# Side-chain replacements in a minibinder against a glyoxalase superfamily protein

The starting design was a 63-residue minibinder modelled against a Glyoxalase/Bleomycin resistance protein/Dioxygenase superfamily protein from Actinomycetota. All structures and binding outcomes described here were computational predictions, and none came from an assay.

Target sequence, possibly a single domain: MRFLPGVNAGASSQETGDVLGLPERAAFSSDGGRVSILEAGRATLEITDPKHAEFIDEVEVGRRVAGHIRVAFEVDDSTATTAKLAAAGAEVIAEPTRTPWNSLNSRLEAPGALQLTLFTELEG

Starting binder sequence: MEIFKFKYGEIEISEEIFDELKELVLSGKKIKVIVDEEGLKNPKDLKKAKSLLELFNYIEDEV

Structure prediction before any mutation:
């Protein structure tokens, strides 16, 4: 693994972890933007730049829909769990769709403006 | 007719949704709280993100 320390000096991922008091697990950069992953106990905290947020909305929904916060749950069956949450009162923004990284992702909004992704990792 | 809500920190959701989310937390599968950089700058959004992280830890520890 190689880094270009002088180029990435002061990159926001470590500063963000220090502000929140959470250790950084990983950081990634690609054509789809930047993601920092922080340890947070039961869940990870993921910090995304605007480019990545727009990319994920395009993949999951086809338009910009997310606010500043979203929660993603891994589930065994995105279709079934989407239906369960809808029956419990969540609005389905986008039915499950296959992503370029081979997962089946849906987007919902729960009451209280809590936006959710359900994802199932697919074989192959 | 009164709609009951679950509240935890900055999080307010229906009891029906909370019951479903609790099952997802207890499943042991991955959970990601995702915040964009603008949300980190907004104190209300940051507190909401922290409330979610704390809620999920609370649910896991209660079991």
């Amino acid at each position: 693994m190689r880094f270009l320390p002088g180029v990435n000096a002061g990159a926001s991922s470590q500063e963000t972890g220090d502000v929140l008091g959470l250790p950084e697990r990983a950081a990634f950069s690609s054509d789809g933007g930047r993601v920092s992953i922080l340890e947070a106990g039961r869940a990870t905290l993921e910090i995304t730049d605007p480019k990545h947020a727009e990319f994920i909305d395009e993949v999951e929904v086809g338009r910009r829909v997310a606010g500043h916060i979203r929660v993603a749950f891994e589930v065994d069956d995105s279709t079934a769990t989407t239906a369960k949450l809808a029956a419990a009162g969540a609005e389905v923004i986008a039915e499950p769709t296959r992503t370029p990284w081979n997962s089946l992702n849906s987007r919902l909004e729960a009451p209280g403006a809590l936006q959710l992704t359900l994802f199932t990792e697919l074989e192959g | 007719m009164e709609i009951f809500k679950f509240k935890y920190g900055e999080i307010e959701i229906s009891e029906e949704i909370f019951d479903e989310l609790k099952e997802l937390v207890l499943s042991g599968k991955k959970i990601k709280v995702i915040v964009d950089e603008e949300g980190l700058k907004n104190p209300k959004d940051l507190k909401k993100a922290k409330s979610l992280l704390e809620l999920f830890n609370y649910i896991e520890d209660e079991v």

The binder's third strand, Ile31 to Asp36, lay between two target segments, pairing through backbone hydrogen bonds with Thr44 to Thr48 on one side and His68 to Ala72 on the other. Its first helix rested against target Phe73 and the target helix bearing Thr81, Lys84 and Ala88. Its second helix reached target Arg34 and Ile47, and its third covered target Ala40, Arg42 and Val71.

Each mutant was made by replacing residues in the current lead, the best binder up to that point.

## 1. Glycine 28 to glutamate

Binder Gly28, in a loop, only grazed target Arg42. With glutamate in its place, binding was predicted to be maintained, and the starting design remained the lead. Glu28 stayed just as peripheral, forming no salt bridge despite the complementary charge.

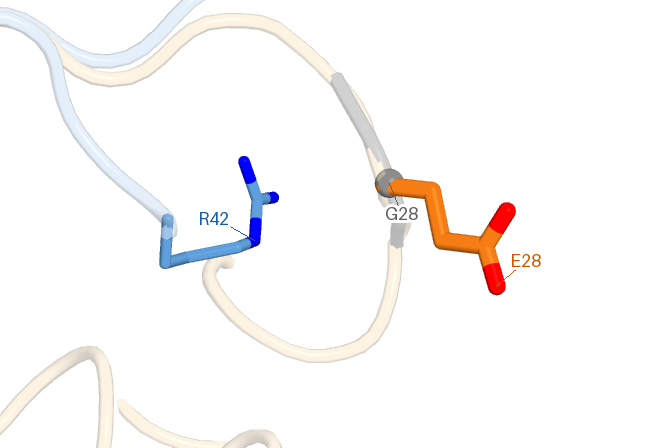
Glycine 28 to glutamate beside target Arg42, with the old residue in gray, the new in orange and the target in blue. Throughout, dashed lines are the polar contacts of just the one model drawn; the discussion ignores those that don't recur across predictions.

## 2. Aspartate 36 to alanine

Binder Asp36 ended the third strand and hydrogen-bonded to target His68 through both backbone and side chain. What alanine produced was much weaker predicted binding, and it was discarded. The backbone bond survived, but the side-chain bond vanished and the binder shifted, suggesting that the carboxylate had helped hold it in position.

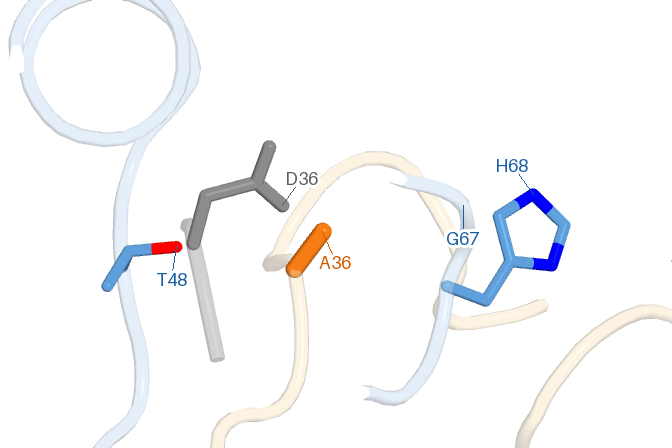
Aspartate 36 to alanine near target Thr48, Gly67 and His68, with the old binder superposed on the new pose.

## 3. Aspartate 36 to tyrosine

The same aspartate, partner of target His68, was replaced by tyrosine. This pushed predicted binding sharply downward, so Asp36 stayed. Tyr36 spread over target Ala53 and Ala66 to Arg70 and hydrogen-bonded to Arg70. As with alanine, however, the side-chain bond to His68 was lost and the binder moved; broader contact apparently could not compensate.

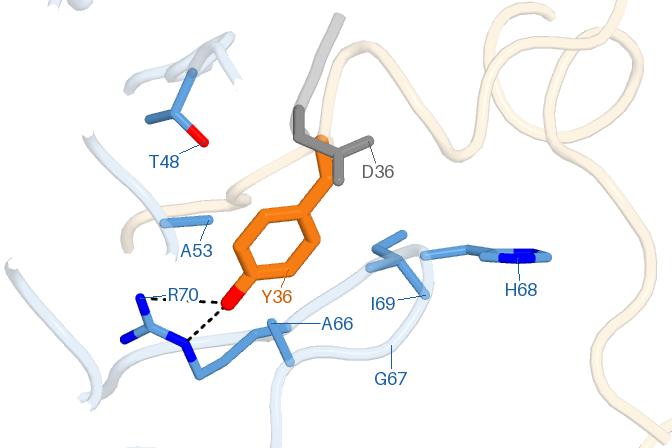
Aspartate 36 to tyrosine among target Thr48, Ala53 and Ala66 to Arg70.

## 4. Asparagine 57 to aspartate

Binder Asn57, in the third helix, hydrogen-bonded to the backbone of target Ala40 and Arg42. The aspartate mutant was predicted to bind better and became the current lead. Asp57 kept only the bond to Arg42, so the contacts alone did not explain the gain. A negative charge near that arginine may have helped.

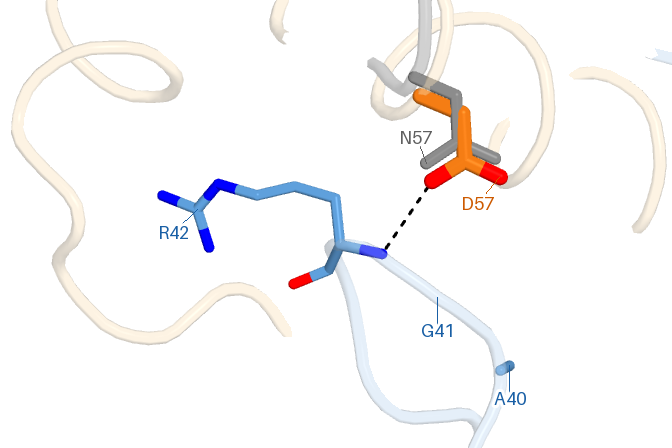
Asparagine 57 to aspartate beside target Ala40, Gly41 and Arg42.

## 5. Lysine 5 to isoleucine

Binder Lys5, in the first strand, had no lasting contact with the target. Compared with the current lead, the isoleucine mutant showed a loss of predicted affinity and was set aside. Ile5 also stayed off the interface, leaving the loss unexplained by contacts.

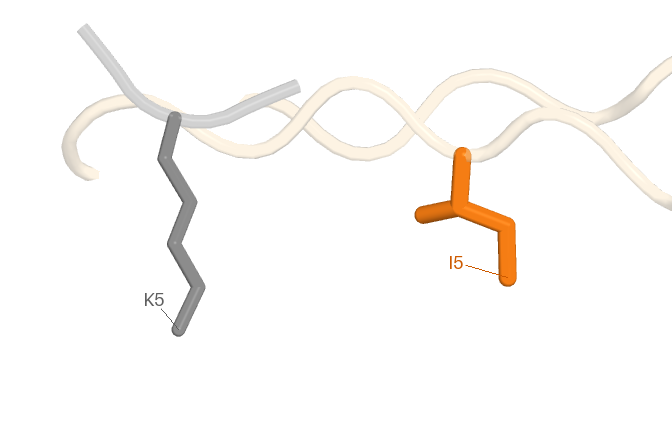
Lysine 5 to isoleucine, with the old binder superposed on the new pose and no target residue near enough to draw.

## 6. Aspartate 61 to tyrosine

Binder Asp61, late in the third helix, did not consistently engage the target. With tyrosine there, modelled binding was essentially maintained, and the lead stood. The ring found no stable partner, which probably explained its indifferent effect.

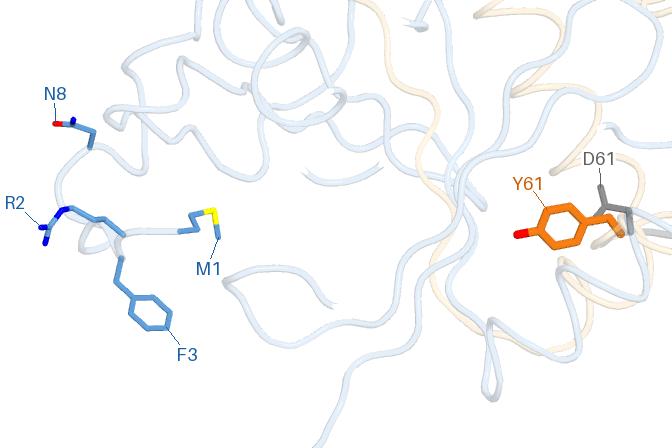
Aspartate 61 to tyrosine with target Met1, Arg2, Phe3 and Asn8.

## 7. Leucine 24 to valine

Binder Leu24, in the first helix, nestled against target Phe73, Val75 and Thr81. What valine produced was weaker predicted binding, and leucine was retained. Val24 reached only Phe73 and was presumably too short to fill this largely nonpolar patch.

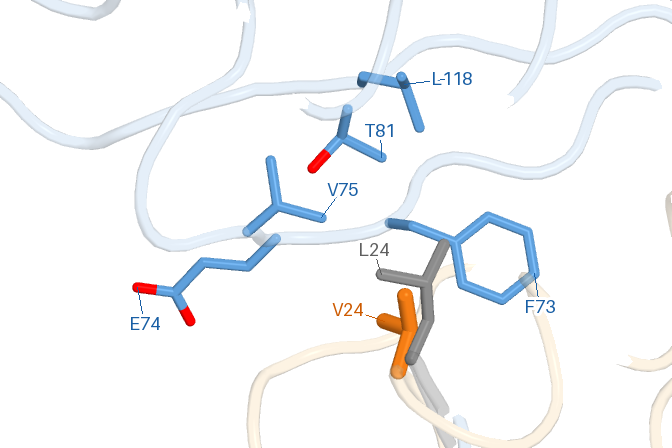
Leucine 24 to valine among target Phe73, Val75, Thr81 and Leu118.

## 8. Glutamate 37 to glycine and glutamate 60 to lysine

Binder Glu37, in the second helix, formed a salt bridge with target Arg34 and touched Thr48 and Asp49; binder Glu60, in the third, lay against target Arg42. Together the replacements pushed predicted binding downward and were dropped. Gly37 kept only a backbone bond to Thr48, while Lys60 still met Arg42. The lost salt bridge, repulsion between positive charges, or both could have been responsible.

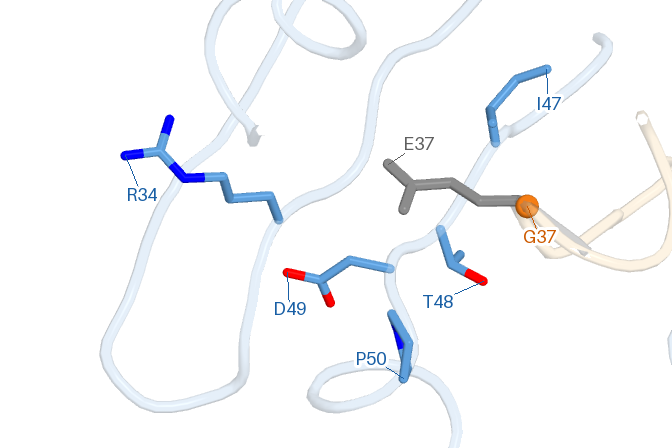
Glutamate 37 to glycine near target Arg34, Thr48 and Asp49.

## 9. Leucine 24 to asparagine and isoleucine 34 to asparagine

Binder Leu24 touched target Phe73, Val75 and Thr81, and binder Ile34, in the third strand, paired with target Arg70. The double mutant was predicted to bind worse and was not kept. Asn24 lost Val75 and Thr81 but hydrogen-bonded to the backbone of target Glu74, and Asn34 added a bond to target Thr48. These bonds seemingly did not repay the lost nonpolar packing, and salt bridges from binder Glu23 and Lys32 also disappeared.

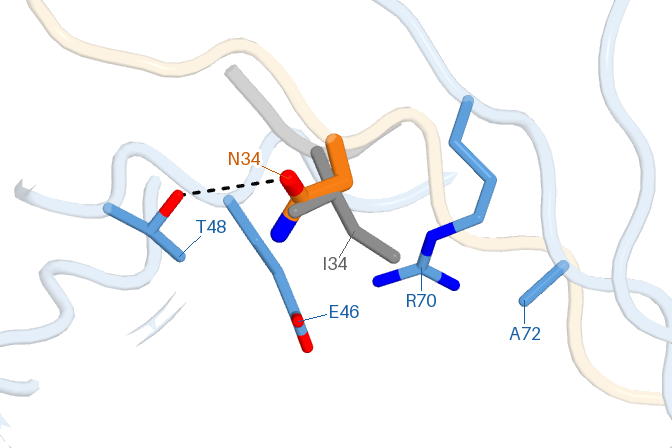
Isoleucine 34 to asparagine among target Glu46, Thr48, Arg70 and Ala72.

## 10. Glutamate 37 to alanine and leucine 53 to valine

Binder Glu37 bridged to target Arg34, and binder Leu53, in the third helix, rested on target Ala40. Relative to the current lead, this mutant showed a large loss of predicted affinity and was rejected. It could not be placed reliably on the target, so neither new contacts nor separate effects could be assigned.

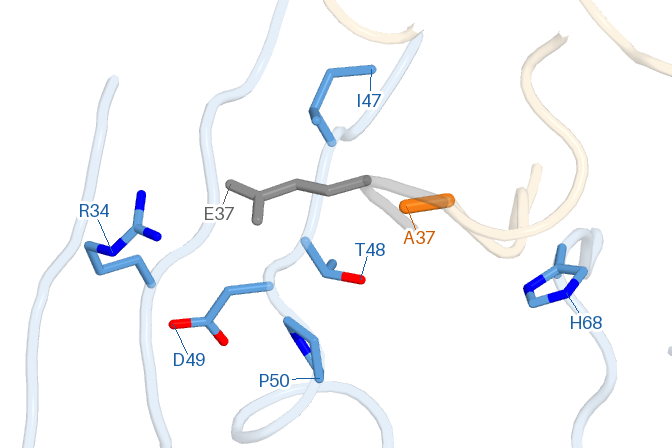
Glutamate 37 to alanine, superposed on the earlier design's pose, near target Arg34, Thr48, Asp49 and His68.

## 11. Lysine 30 to tyrosine and lysine 50 to isoleucine

Binder Lys30, in a loop, bonded to target Glu74 and formed a salt bridge with Glu121; binder Lys50, in the third helix, brushed target Val19. With both replacements applied, predicted binding was maintained, and neither was adopted. Tyr30 exchanged the salt bridge for a hydrogen bond and packing with target Thr44, while Ile50 met target Leu20. Gains and losses may have cancelled.

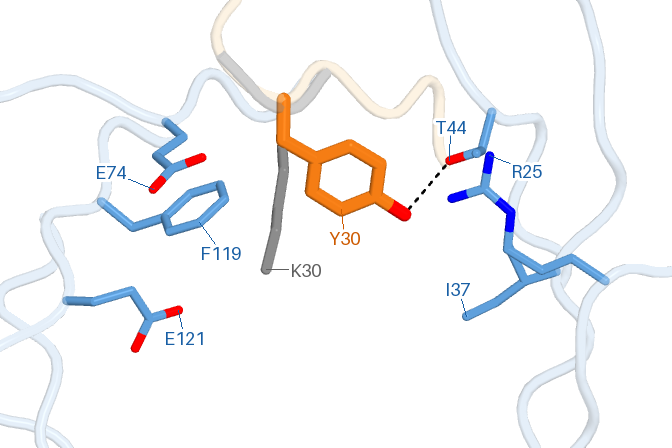
Lysine 30 to tyrosine near target Thr44, Glu74 and Glu121.

## 12. Lysine 5 to arginine and leucine 53 to glutamate

Binder Lys5 lay off the interface, whereas binder Leu53 touched target Ala40. What the pair produced was far weaker predicted binding, and the lead was unchanged. Neither new residue held a target contact, and the binder shifted. A charge at the nonpolar site of Leu53 was a plausible cause, although an effect of Arg5 could not be excluded.

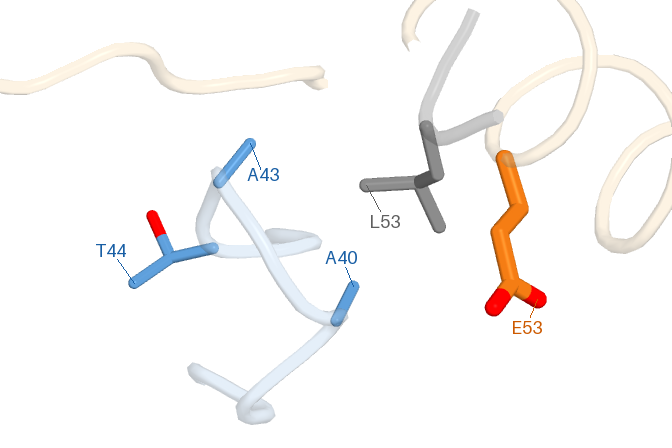
Leucine 53 to glutamate beside target Ala40, Ala43 and Thr44.

## 13. Tyrosine 58 to tryptophan

Binder Tyr58, in the third helix, made no persistent target contact. Tryptophan moved predicted binding in neither direction appreciably and was not retained. The larger ring likewise failed to engage the target, suggesting a peripheral position.

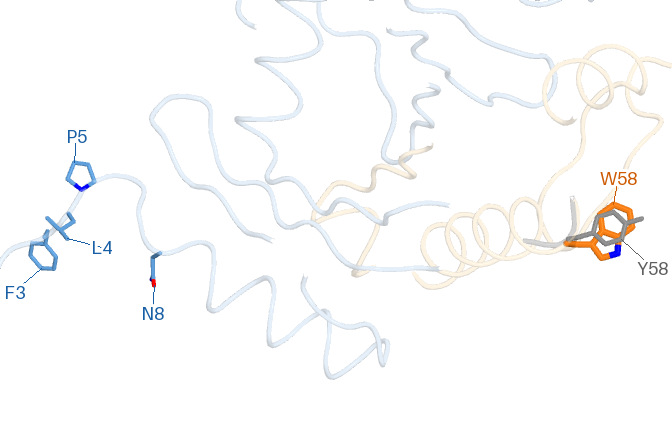
Tyrosine 58 to tryptophan with target Phe3, Leu4, Pro5 and Asn8.

## 14. Valine 35 to isoleucine and lysine 50 to leucine

Binder Val35, in the third strand, paired with the backbone of target Glu46 and Thr48, while binder Lys50 skimmed target Val19. This mutant was predicted to bind better and became the current lead. Ile35 kept the pairing and added packing against target Ile47 and Ile69; Leu50 reached target Leu20, and binder Leu53 gained target Ala43. Fuller hydrophobic contact was the likely reason, though neither replacement was tested alone.

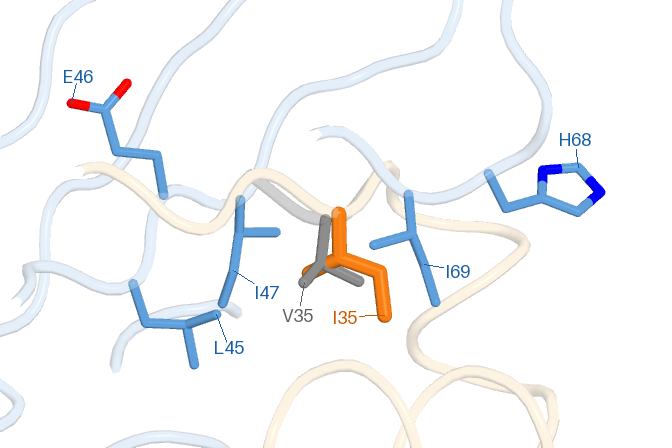
Valine 35 to isoleucine among target Leu45, Glu46, Ile47 and Ile69.

## 15. Isoleucine 13 to aspartate and glycine 39 to serine

Binder Ile13, in the second strand, had no regular target partner, and binder Gly39, in the second helix, scarcely met target His68. Against the current lead, the mutant showed a loss of predicted affinity and was discarded. Ser39 settled against His68 and Asp13 stayed off the interface, while binder Ile17 and Val25 lost contacts. The aspartate might have disturbed the binder's own packing, but its effect was not isolated.

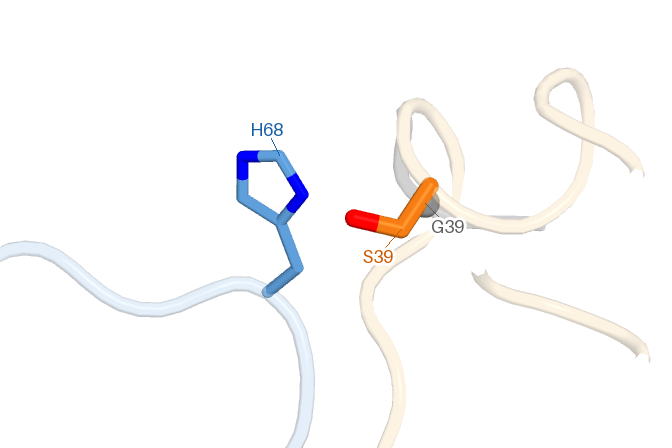
Glycine 39 to serine beside target His68.

## 16. Aspartate 45 to proline

Binder Asp45, early in the third helix, lay against target His68 and Ile69. With proline substituted, binding was predicted to be maintained, and the lead stood. Pro45 touched the same residues, suggesting that this contact did not require a charge.

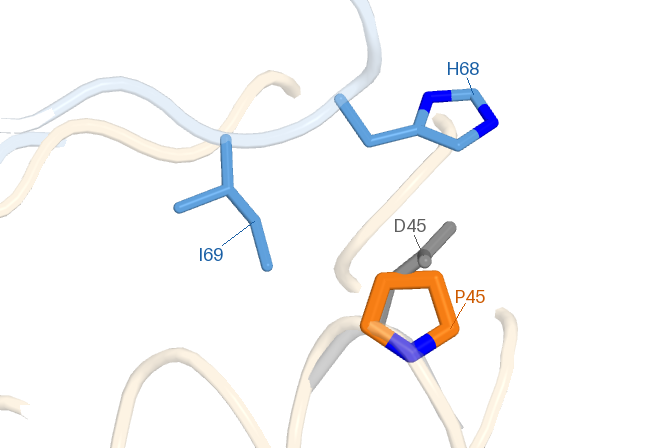
Aspartate 45 to proline beside target His68 and Ile69.

## The final design and the target's preferences

The best design was mutant 14, which combined asparagine 57 to aspartate, valine 35 to isoleucine and lysine 50 to leucine. It was predicted to bind far better than the starting design, with a confidently modelled interface.

Final binder sequence: MEIFKFKYGEIEISEEIFDELKELVLSGKKIKVIIDEEGLKNPKDLKKALSLLELFDYIEDEV

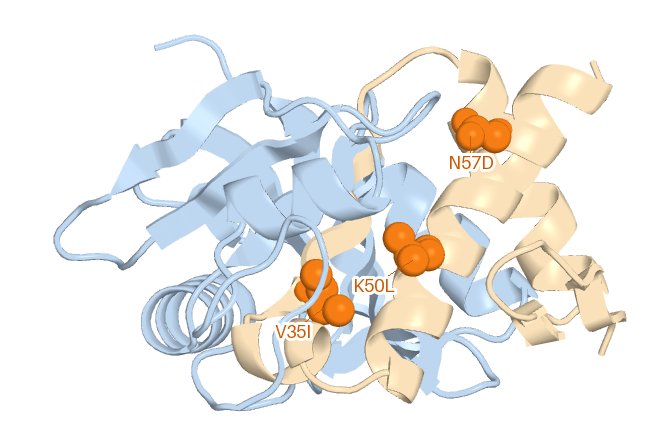
The final complex, with the target in pale blue, the binder in pale orange and side chains differing from the start as orange spheres.

The predictions favored a binder whose residues 31 to 36 paired with the target backbone on both sides, surrounded by well-fitted nonpolar side chains. These included binder Leu24 against target Phe73, Val75 and Thr81, and, as a pair, binder Ile35 and Leu50 against target Ile47, Ile69 and Leu20. Aspartate was preferred at binder position 36, bonded to target His68, and at position 57, beside target Arg42. Keeping binder Glu37 for target Arg34 and binder Leu53 for target Ala40 also appeared advisable, on the evidence of double mutants only.

Larger aromatic residues at binder positions 58 and 61 offered no predicted benefit. The predictions argued against shortening Leu24, giving up the Asp36 carboxylate or placing isoleucine at position 5 and, less certainly, against polar or charged residues in place of binder Ile13, Leu24, Ile34 or Leu53.